# Mutating a minibinder against an ArsR family transcriptional regulator

Target, an ArsR family transcriptional regulator: MSTVKAALPPESAIEGLAEVFGLLSDPGRLRLMAALLEGGEMCVRDLAAVCGQSESAVSHALRLLRLNRVVKVRRAGRMAYYRLADSHVRMLFDLALAHVTHGEESERG

Starting minibinder: SSPSNILIAFFIFLAYEIFRNPGKMSKEEMEKFKKLLEEVFGKPAVEKFEKLMKNPTEENFFDFVKSLFKAAS

A model of the two together, with the target as the first chain:
């Protein structure tokens, strides 16, 4: 018991990782990320229109994504523009989407 | 600075998909994955990943994952 317990990661690391996987498990949030991948920088209104979600739902989702460093916000006057946080987030998300699309092609029965 | 948890999550997801289904990822996608892995975590993580690809065991998968957390700490 003590050897196993000493080998466990810190509780904060476990919680942080669980939070990120939970964040990624929501199709609505993934759809927002996909819109940002294709569009670059977008405001809440345009994201809502493209993703078919209310501005309130989009704003809430963007807050969660920003807190977890998935997106950044740039303010210009009264407008807030969102984008994926950095080039590695963009490239890894793009790679993940490409991979799952290829996986669907293998479902030929 | 240390890699964010979102990056770690993407690398774990992709490595697991490649480990379980090696034919699903194209050679170009594999090379992009390794390049990104080296950029974020350095050559030791790439070496662990390459060892996993040569011998796809759960032990080697866990060794790869541990290398990501070691670099992040």
């Amino acid at each position: 018991m003590s050897t196993v317990k000493a080998a466990l990661p810190p509780e904060s690391a476990i919680e942080g990782l669980a939070e990120v996987f939970g964040l990624l498990s929501d199709p609505g949030r993934l759809r927002l990320m996909a819109a940002l991948l294709e569009g670059g920088e977008m405001c809440v209104r345009d994201l809502a229109a493209v993703c078919g979600q209310s501005e309130s739902a989009v704003s809430h989702a963007l807050r969660l994504l920003r807190l977890n460093r998935v997106v950044k916000v740039r303010r210009a006057g009264r407008m807030a523009y969102y984008r994926l946080a950095d080039s590695h987030v963009r490239m890894l998300f793009d790679l993940a989407l490409a991979h799952v699309t290829h996986g669907e092609e293998s479902e030929r029965g | 600075s240390s890699p964010s948890n979102i990056l770690i999550a993407f690398f774990i997801f992709l490595a697991y998909e490649i480990f379980r289904n090696p034919g699903k990822m194209s050679k170009e996608e594999m090379e992009k994955f390794k390049k990104l892995l080296e950029e974020v975590f350095g050559k030791p993580a790439v070496e662990k990943f390459e060892k996993l690809m040569k011998n796809p065991t759960e032990e080697n998968f866990f060794d790869f994952v541990k290398s990501l957390f070691k670099a992040a700490s």

All structures and outcomes here were predicted by a model, not measured in an experiment.

## 1. Asn5Tyr, Leu7Gln and Phe10Leu

All three mutations sat in the binder's first helix. Asn5 touched target Val20, Leu7 lay against target His88 and Val89, and Phe10 reached target Met33, Leu92, Phe93 and Ala96. Put simply, the trio was predicted to make the binder stick more tightly, and this variant became the parent sequence.

Tyr5 spread across target Ala13, Gly16 and Val20, Gln7 hydrogen-bonded to target Asp86, and Leu10 kept only target Leu92. Binder Ile6 also picked up target Val89. A ring covering small residues and a new polar bond could both have helped, but their effects were not separated.

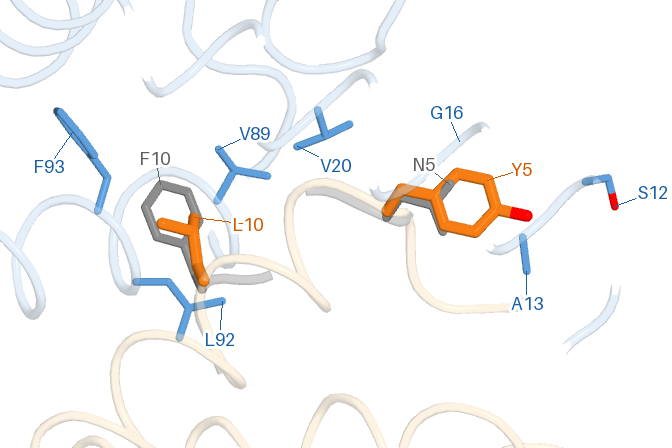
Asn5Tyr and Phe10Leu, with old side chains in gray, new ones in orange, and target residues including Gly16, Val20 and Leu92 in blue. Throughout, dashed lines are the polar contacts of just the one model drawn; the discussion ignores those that don't recur across predictions.

## 2. Tyr5His, Lys24Gln and Glu29Val

Tyr5 covered target Ala13, Gly16 and Val20, while loop residue Lys24 touched target His99 and Gly103. Glu29, in helix 2, met target Leu95 and hydrogen-bonded to His102. The mutations were expected to weaken binding and were dropped.

His5 retained only target Gly16, Gln24 grazed target Ser106, and Val29 kept target Leu95 without the hydrogen bond. Binder Phe33 also lost target Leu95. Any of these losses might have contributed.

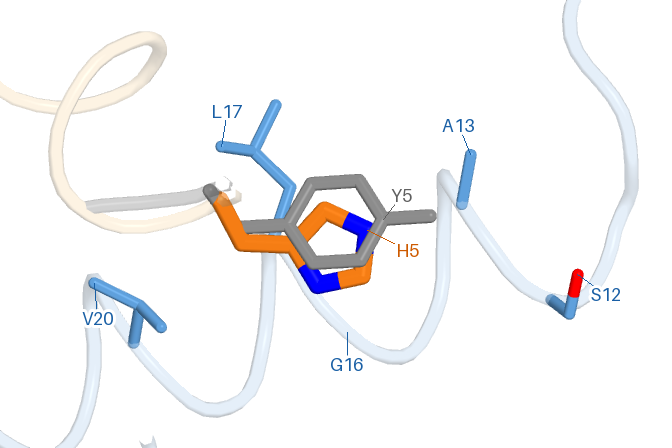
Tyr5His beside target Ala13, Gly16 and Val20.

## 3. Val40Ile

Val40, in helix 2, rested against target His88. With isoleucine there, predicted affinity decreased, so valine stayed.

Ile40 still met target His88, while binder Gln7 and Leu10 gained target Leu92 and Phe93, respectively. The contacts did not explain the decline.

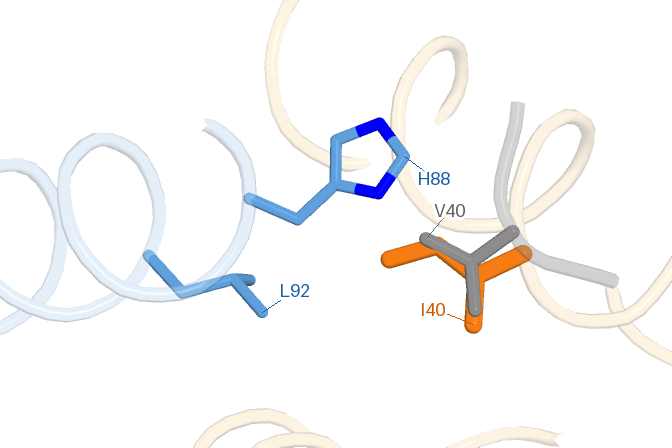
Val40Ile near target His88 and Leu92.

## 4. Ile8Met, Phe13Ile and Leu14Tyr

Along helix 1, Ile8 touched target Leu17, Phe13 met target Ala96 and Val100, and Leu14 met target Leu95 and Ala96. Next to the parent sequence, this variant was modelled as binding far worse and was discarded.

No reliable bound arrangement emerged. A bulky, polar-tipped tyrosine may have fitted poorly into leucine's nonpolar site, though the other mutations could also have been responsible.

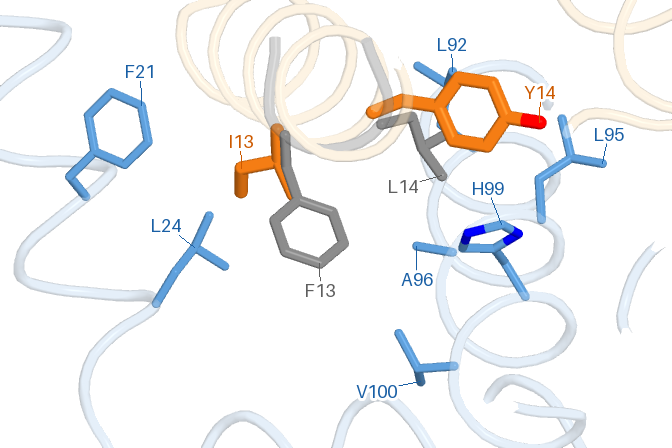
Leu14Tyr and Phe13Ile with target Leu95, Ala96 and Val100.

## 5. Glu17Gln

Glu17, in helix 1, lay against target His99. For Glu17Gln, the computed binding verdict was roughly neutral, and the parent sequence stood.

Gln17 kept that contact. Glutamine has a similar shape but no charge, suggesting that the negative charge mattered little here.

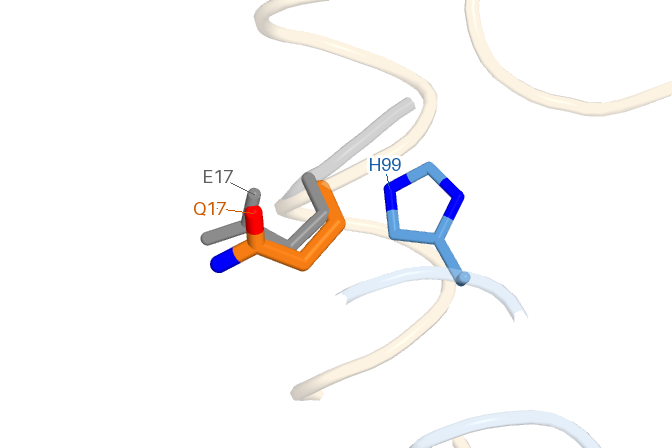
Glu17Gln next to target His99.

## 6. Glu29Ile, Val40Ile and Asp63Glu

Glu29 contacted target Leu95 and His102, Val40 touched target His88, and Asp63, in helix 4, had no consistent partner. In short, the combination was predicted to make the binder hold far less tightly, and it was not kept.

The binder could not be placed with confidence. Val40Ile had already been unfavorable alone, but this larger decline could not be assigned to one mutation.

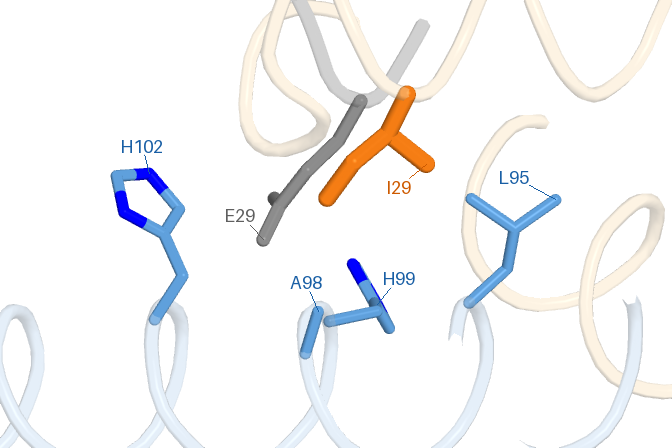
Glu29Ile among target Leu95, Ala98, His99 and His102.

## 7. Tyr5Ser, Lys32Leu and Glu39Asn

Tyr5 lay over target Ala13, Gly16 and Val20. In helix 2, Lys32 made no lasting contact and Glu39 hydrogen-bonded to target His88. These mutations were expected to weaken binding greatly and were set aside.

The complex was too uncertain to read. Serine probably could not cover the same surface as tyrosine, and the shorter asparagine may have fallen short of target His88.

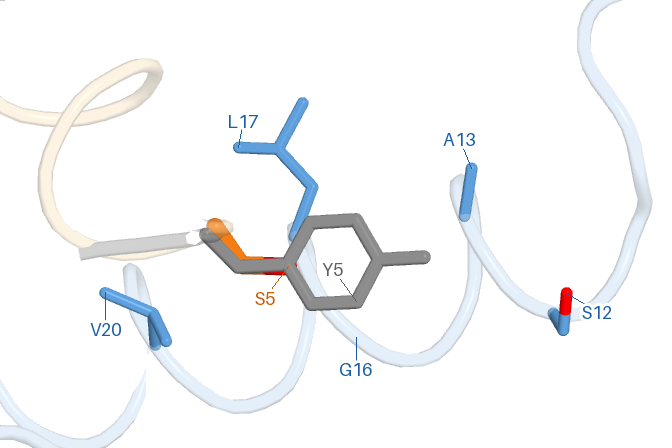
Tyr5Ser facing target Ala13, Gly16 and Val20.

## 8. Phe13Tyr

Phe13, in helix 1, sat against target Ala96 and Val100. With tyrosine in its place, predicted affinity more or less stayed put, and phenylalanine was retained.

Tyr13 kept target Ala96 but not Val100. The added hydroxyl seemed tolerated without offering anything useful.

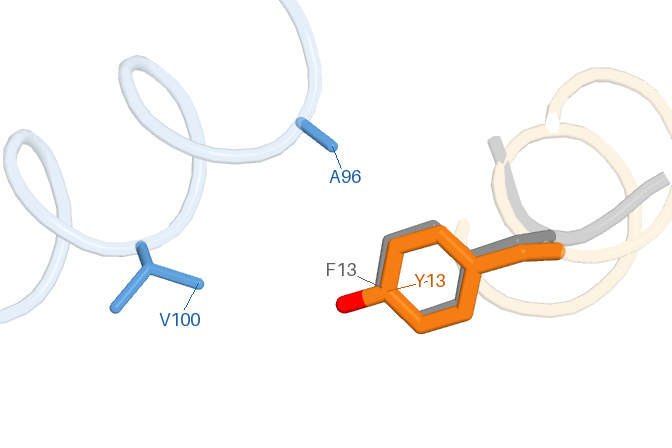
Phe13Tyr beside target Ala96 and Val100.

## 9. Ile6Tyr

Ile6, in helix 1, nestled among target Val20, Leu24, Val70 and Val89. Compared with the parent sequence, the Ile6Tyr variant bound far worse in the prediction, so isoleucine remained.

No dependable complex was found. That aliphatic pocket probably lacked room for a long, rigid ring carrying a hydroxyl.

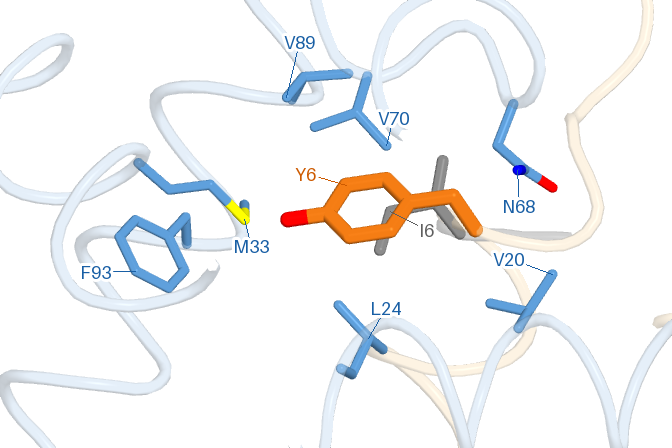
Ile6Tyr with target Val20, Leu24, Val70 and Val89.

## 10. Glu39Val

Glu39 reached from helix 2 to hydrogen-bond with target His88. Looking at Glu39Val, the modelled binding verdict was unfavorable, and the mutation was rejected.

Val39 only brushed target His88. Its short side chain cannot form hydrogen bonds, so losing that polar contact was the likely cost.

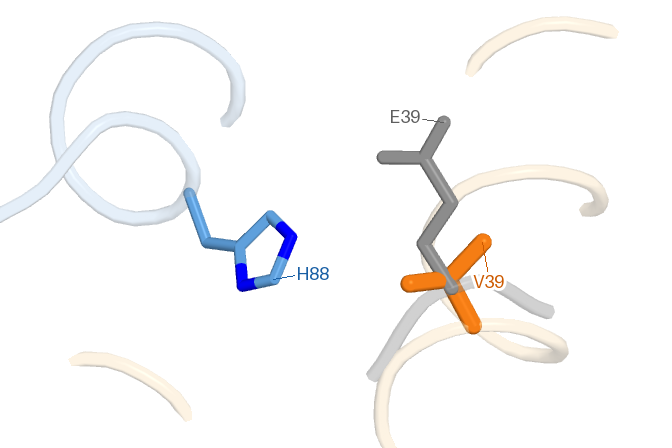
Glu39Val near target His88.

## 11. Leu36Asp

Leu36, in helix 2, leaned on target Met91 and Leu92. Put simply, Leu36Asp was predicted to loosen the binder's grip greatly, and leucine was kept.

The variant had no trustworthy placement. Burying a carboxylate against nonpolar side chains means stripping away its water with little in return, which probably accounted for the result.

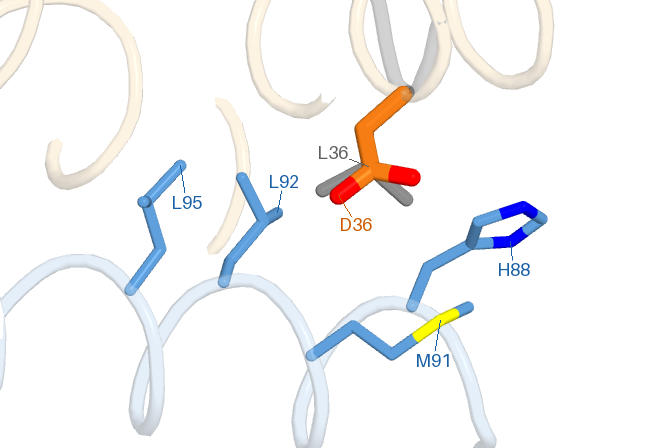
Leu36Asp overlaid on the parent sequence's pose, near target Met91, Leu92 and Leu95.

## 12. Phe11Ser

Phe11, in helix 1, rested on target Leu92. Phe11Ser was expected to improve binding, and this variant became the parent sequence.

Ser11 hardly reached target Leu92, but binder Tyr5, Gln7 and Leu10 gained target Leu17, Leu92 and Phe93, respectively. Removing the ring may have let the helix settle more closely. That reading was tentative, since the Gln7 and Leu10 gains had also appeared with the unfavorable Val40Ile.

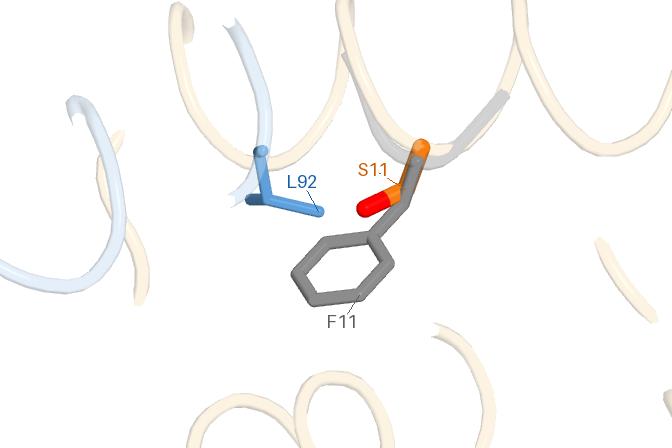
Phe11Ser beside target Leu92.

## 13. Tyr5Asp, Ile6Pro and Phe13Gly

In helix 1, Tyr5 now covered target Ala13, Gly16, Leu17 and Val20. Ile6 met target Val20, Leu24, Val70 and Val89, and Phe13 met target Ala96 and Val100. With all three replaced, computed affinity fell, and the parent sequence was unchanged.

Asp5 kept only target Gly16, Pro6 traded target Leu24 for Arg69, and Gly13 had no stable contact. Neighboring contacts shifted too: binder Leu10 gained target Leu24, for example, while binder Glu17 lost target His99. Reduced nonpolar coverage was a plausible cause, as was the poor helix-forming tendency of glycine.

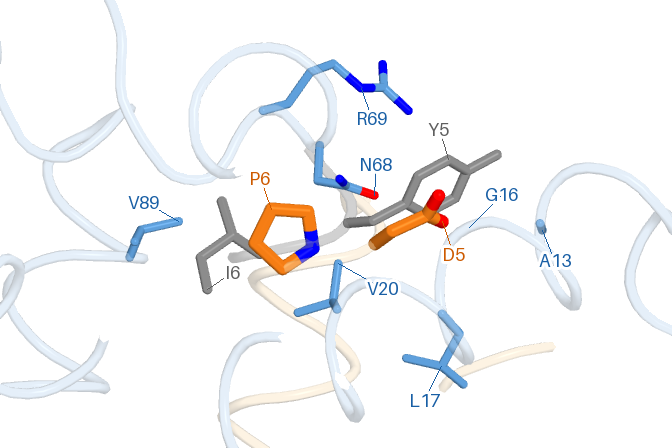
Ile6Pro and Tyr5Asp with target Gly16, Val20, Arg69 and Val89.

## 14. Tyr5Ser, Lys24Ser and Leu36Tyr

Tyr5 spanned the target patch around Gly16, Lys24 touched target His99 from the loop, and Leu36 met target Met91 and Leu92. Next to the parent sequence, this variant was predicted to bind much worse and went no further.

Its position on the target was unresolved. Both variants containing Tyr5Ser had now fared badly, but neither isolated that mutation.

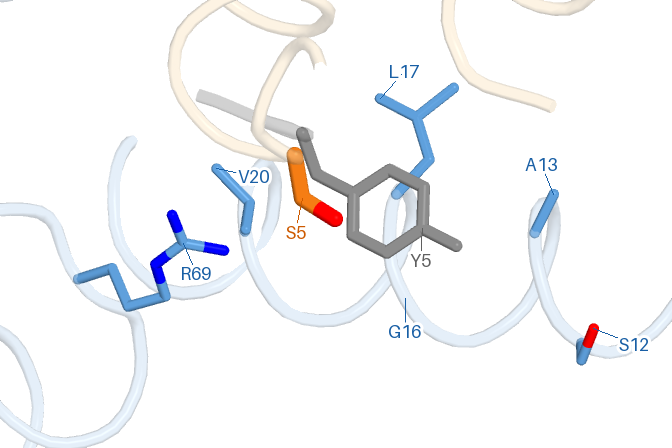
Tyr5Ser near target Ala13, Gly16, Leu17 and Val20.

## 15. Leu10Arg

Leu10, in helix 1, lay against target Leu92 and Phe93. The predicted binding verdict on Leu10Arg was strongly unfavorable, so leucine stayed.

No convincing bound structure resulted. Arginine would probably have pushed a long, charged side chain into a largely hydrophobic part of the site.

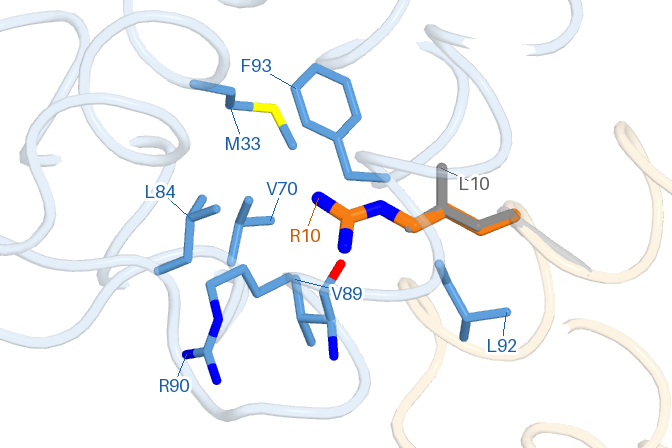
Leu10Arg superimposed on the parent sequence's pose, among target Val89, Arg90, Leu92 and Phe93.

## 16. Glu29Ile

In the current parent sequence, Glu29 in helix 2 touched target Leu95 but no longer hydrogen-bonded to His102. In plain terms, Glu29Ile made the modelled binder stick more tightly, and it was carried forward.

Ile29 contacted target Leu95, Ala98 and His99. Binder Lys32 and Leu36 also gained target Leu95, while binder Phe33 lost it and Glu39 lost its packing against target His88. A branched hydrocarbon likely suited this mostly nonpolar patch better than a carboxylate. In variant 6, the accompanying mutations or the different parent sequence may have hidden that benefit.

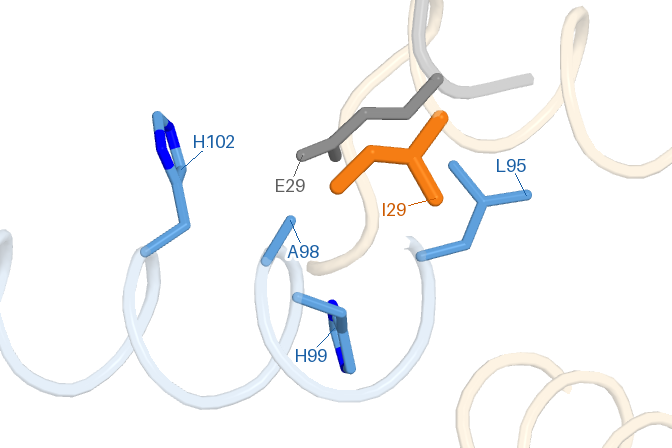
Glu29Ile beside target Leu95, Ala98, His99 and His102.

## 17. Leu10Val, Met25Ser and Leu36Tyr

Leu10 touched target Leu92 and Phe93, loop residue Met25 met target His99, and Leu36 lay against target Met91, Leu92 and Leu95. The mutations were expected to weaken binding sharply and were not adopted.

There was no reliable complex to inspect. Two shortened side chains may have left gaps, or tyrosine may have crowded position 36, although Leu36Tyr was never tried alone.

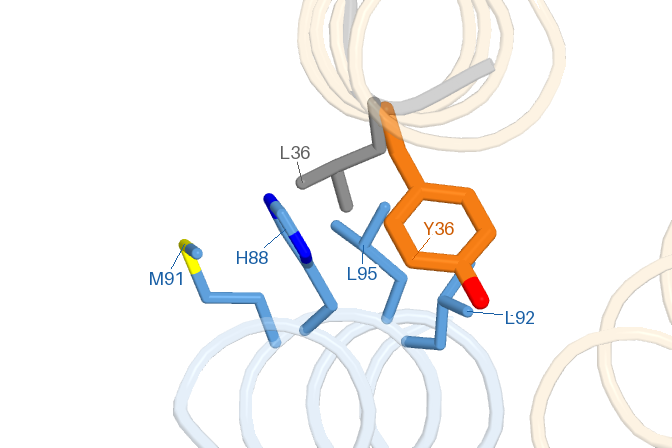
Leu36Tyr placed onto the parent sequence's pose, with target His88, Met91, Leu92 and Leu95.

## The final design and what this target wants

The best design was variant 16, carrying Asn5Tyr, Leu7Gln, Phe10Leu, Phe11Ser and Glu29Ile. It was predicted to bind far better than the starting design, with a confidently modelled interface.

Final sequence: SSPSYIQIALSIFLAYEIFRNPGKMSKEIMEKFKKLLEEVFGKPAVEKFEKLMKNPTEENFFDFVKSLFKAAS

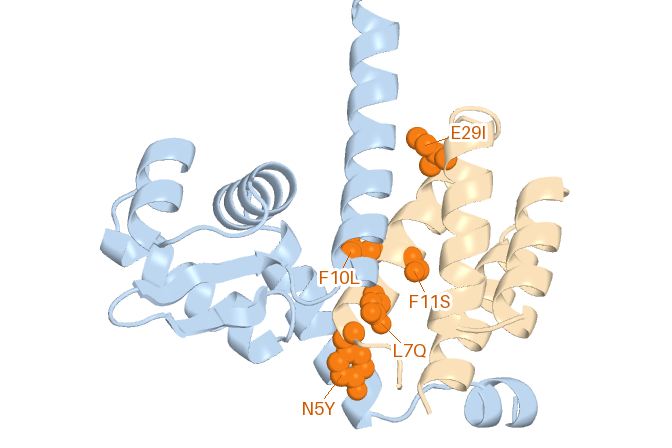
The whole final complex, with the target in pale blue, the binder in pale orange, and side chains that differ from the start as orange spheres.

The predictions favored a mostly hydrophobic face built from the binder's first two helices. Aliphatic side chains suited its center: Ile6 among target Val20, Leu24, Val70 and Val89, Leu10 against target Leu92 and Phe93, and Leu14, Ile29 and Leu36 around target Leu95. The best design also laid Tyr5 over the surface around target Gly16, although position 5 was never changed alone. Either phenylalanine or tyrosine served at position 13, while small serine was preferred to phenylalanine at position 11.

Polar side chains fitted where they had partners: binder Gln7 with target Asp86, Glu39 with target His88, and glutamate or glutamine at position 17 with target His99.

The predictions argued most strongly against tyrosine at binder position 6, arginine at 10 and aspartate at 36, which suggested keeping excess bulk and charge out of the nonpolar center. They also disfavored valine at position 39 and even the modest enlargement of Val40 to isoleucine.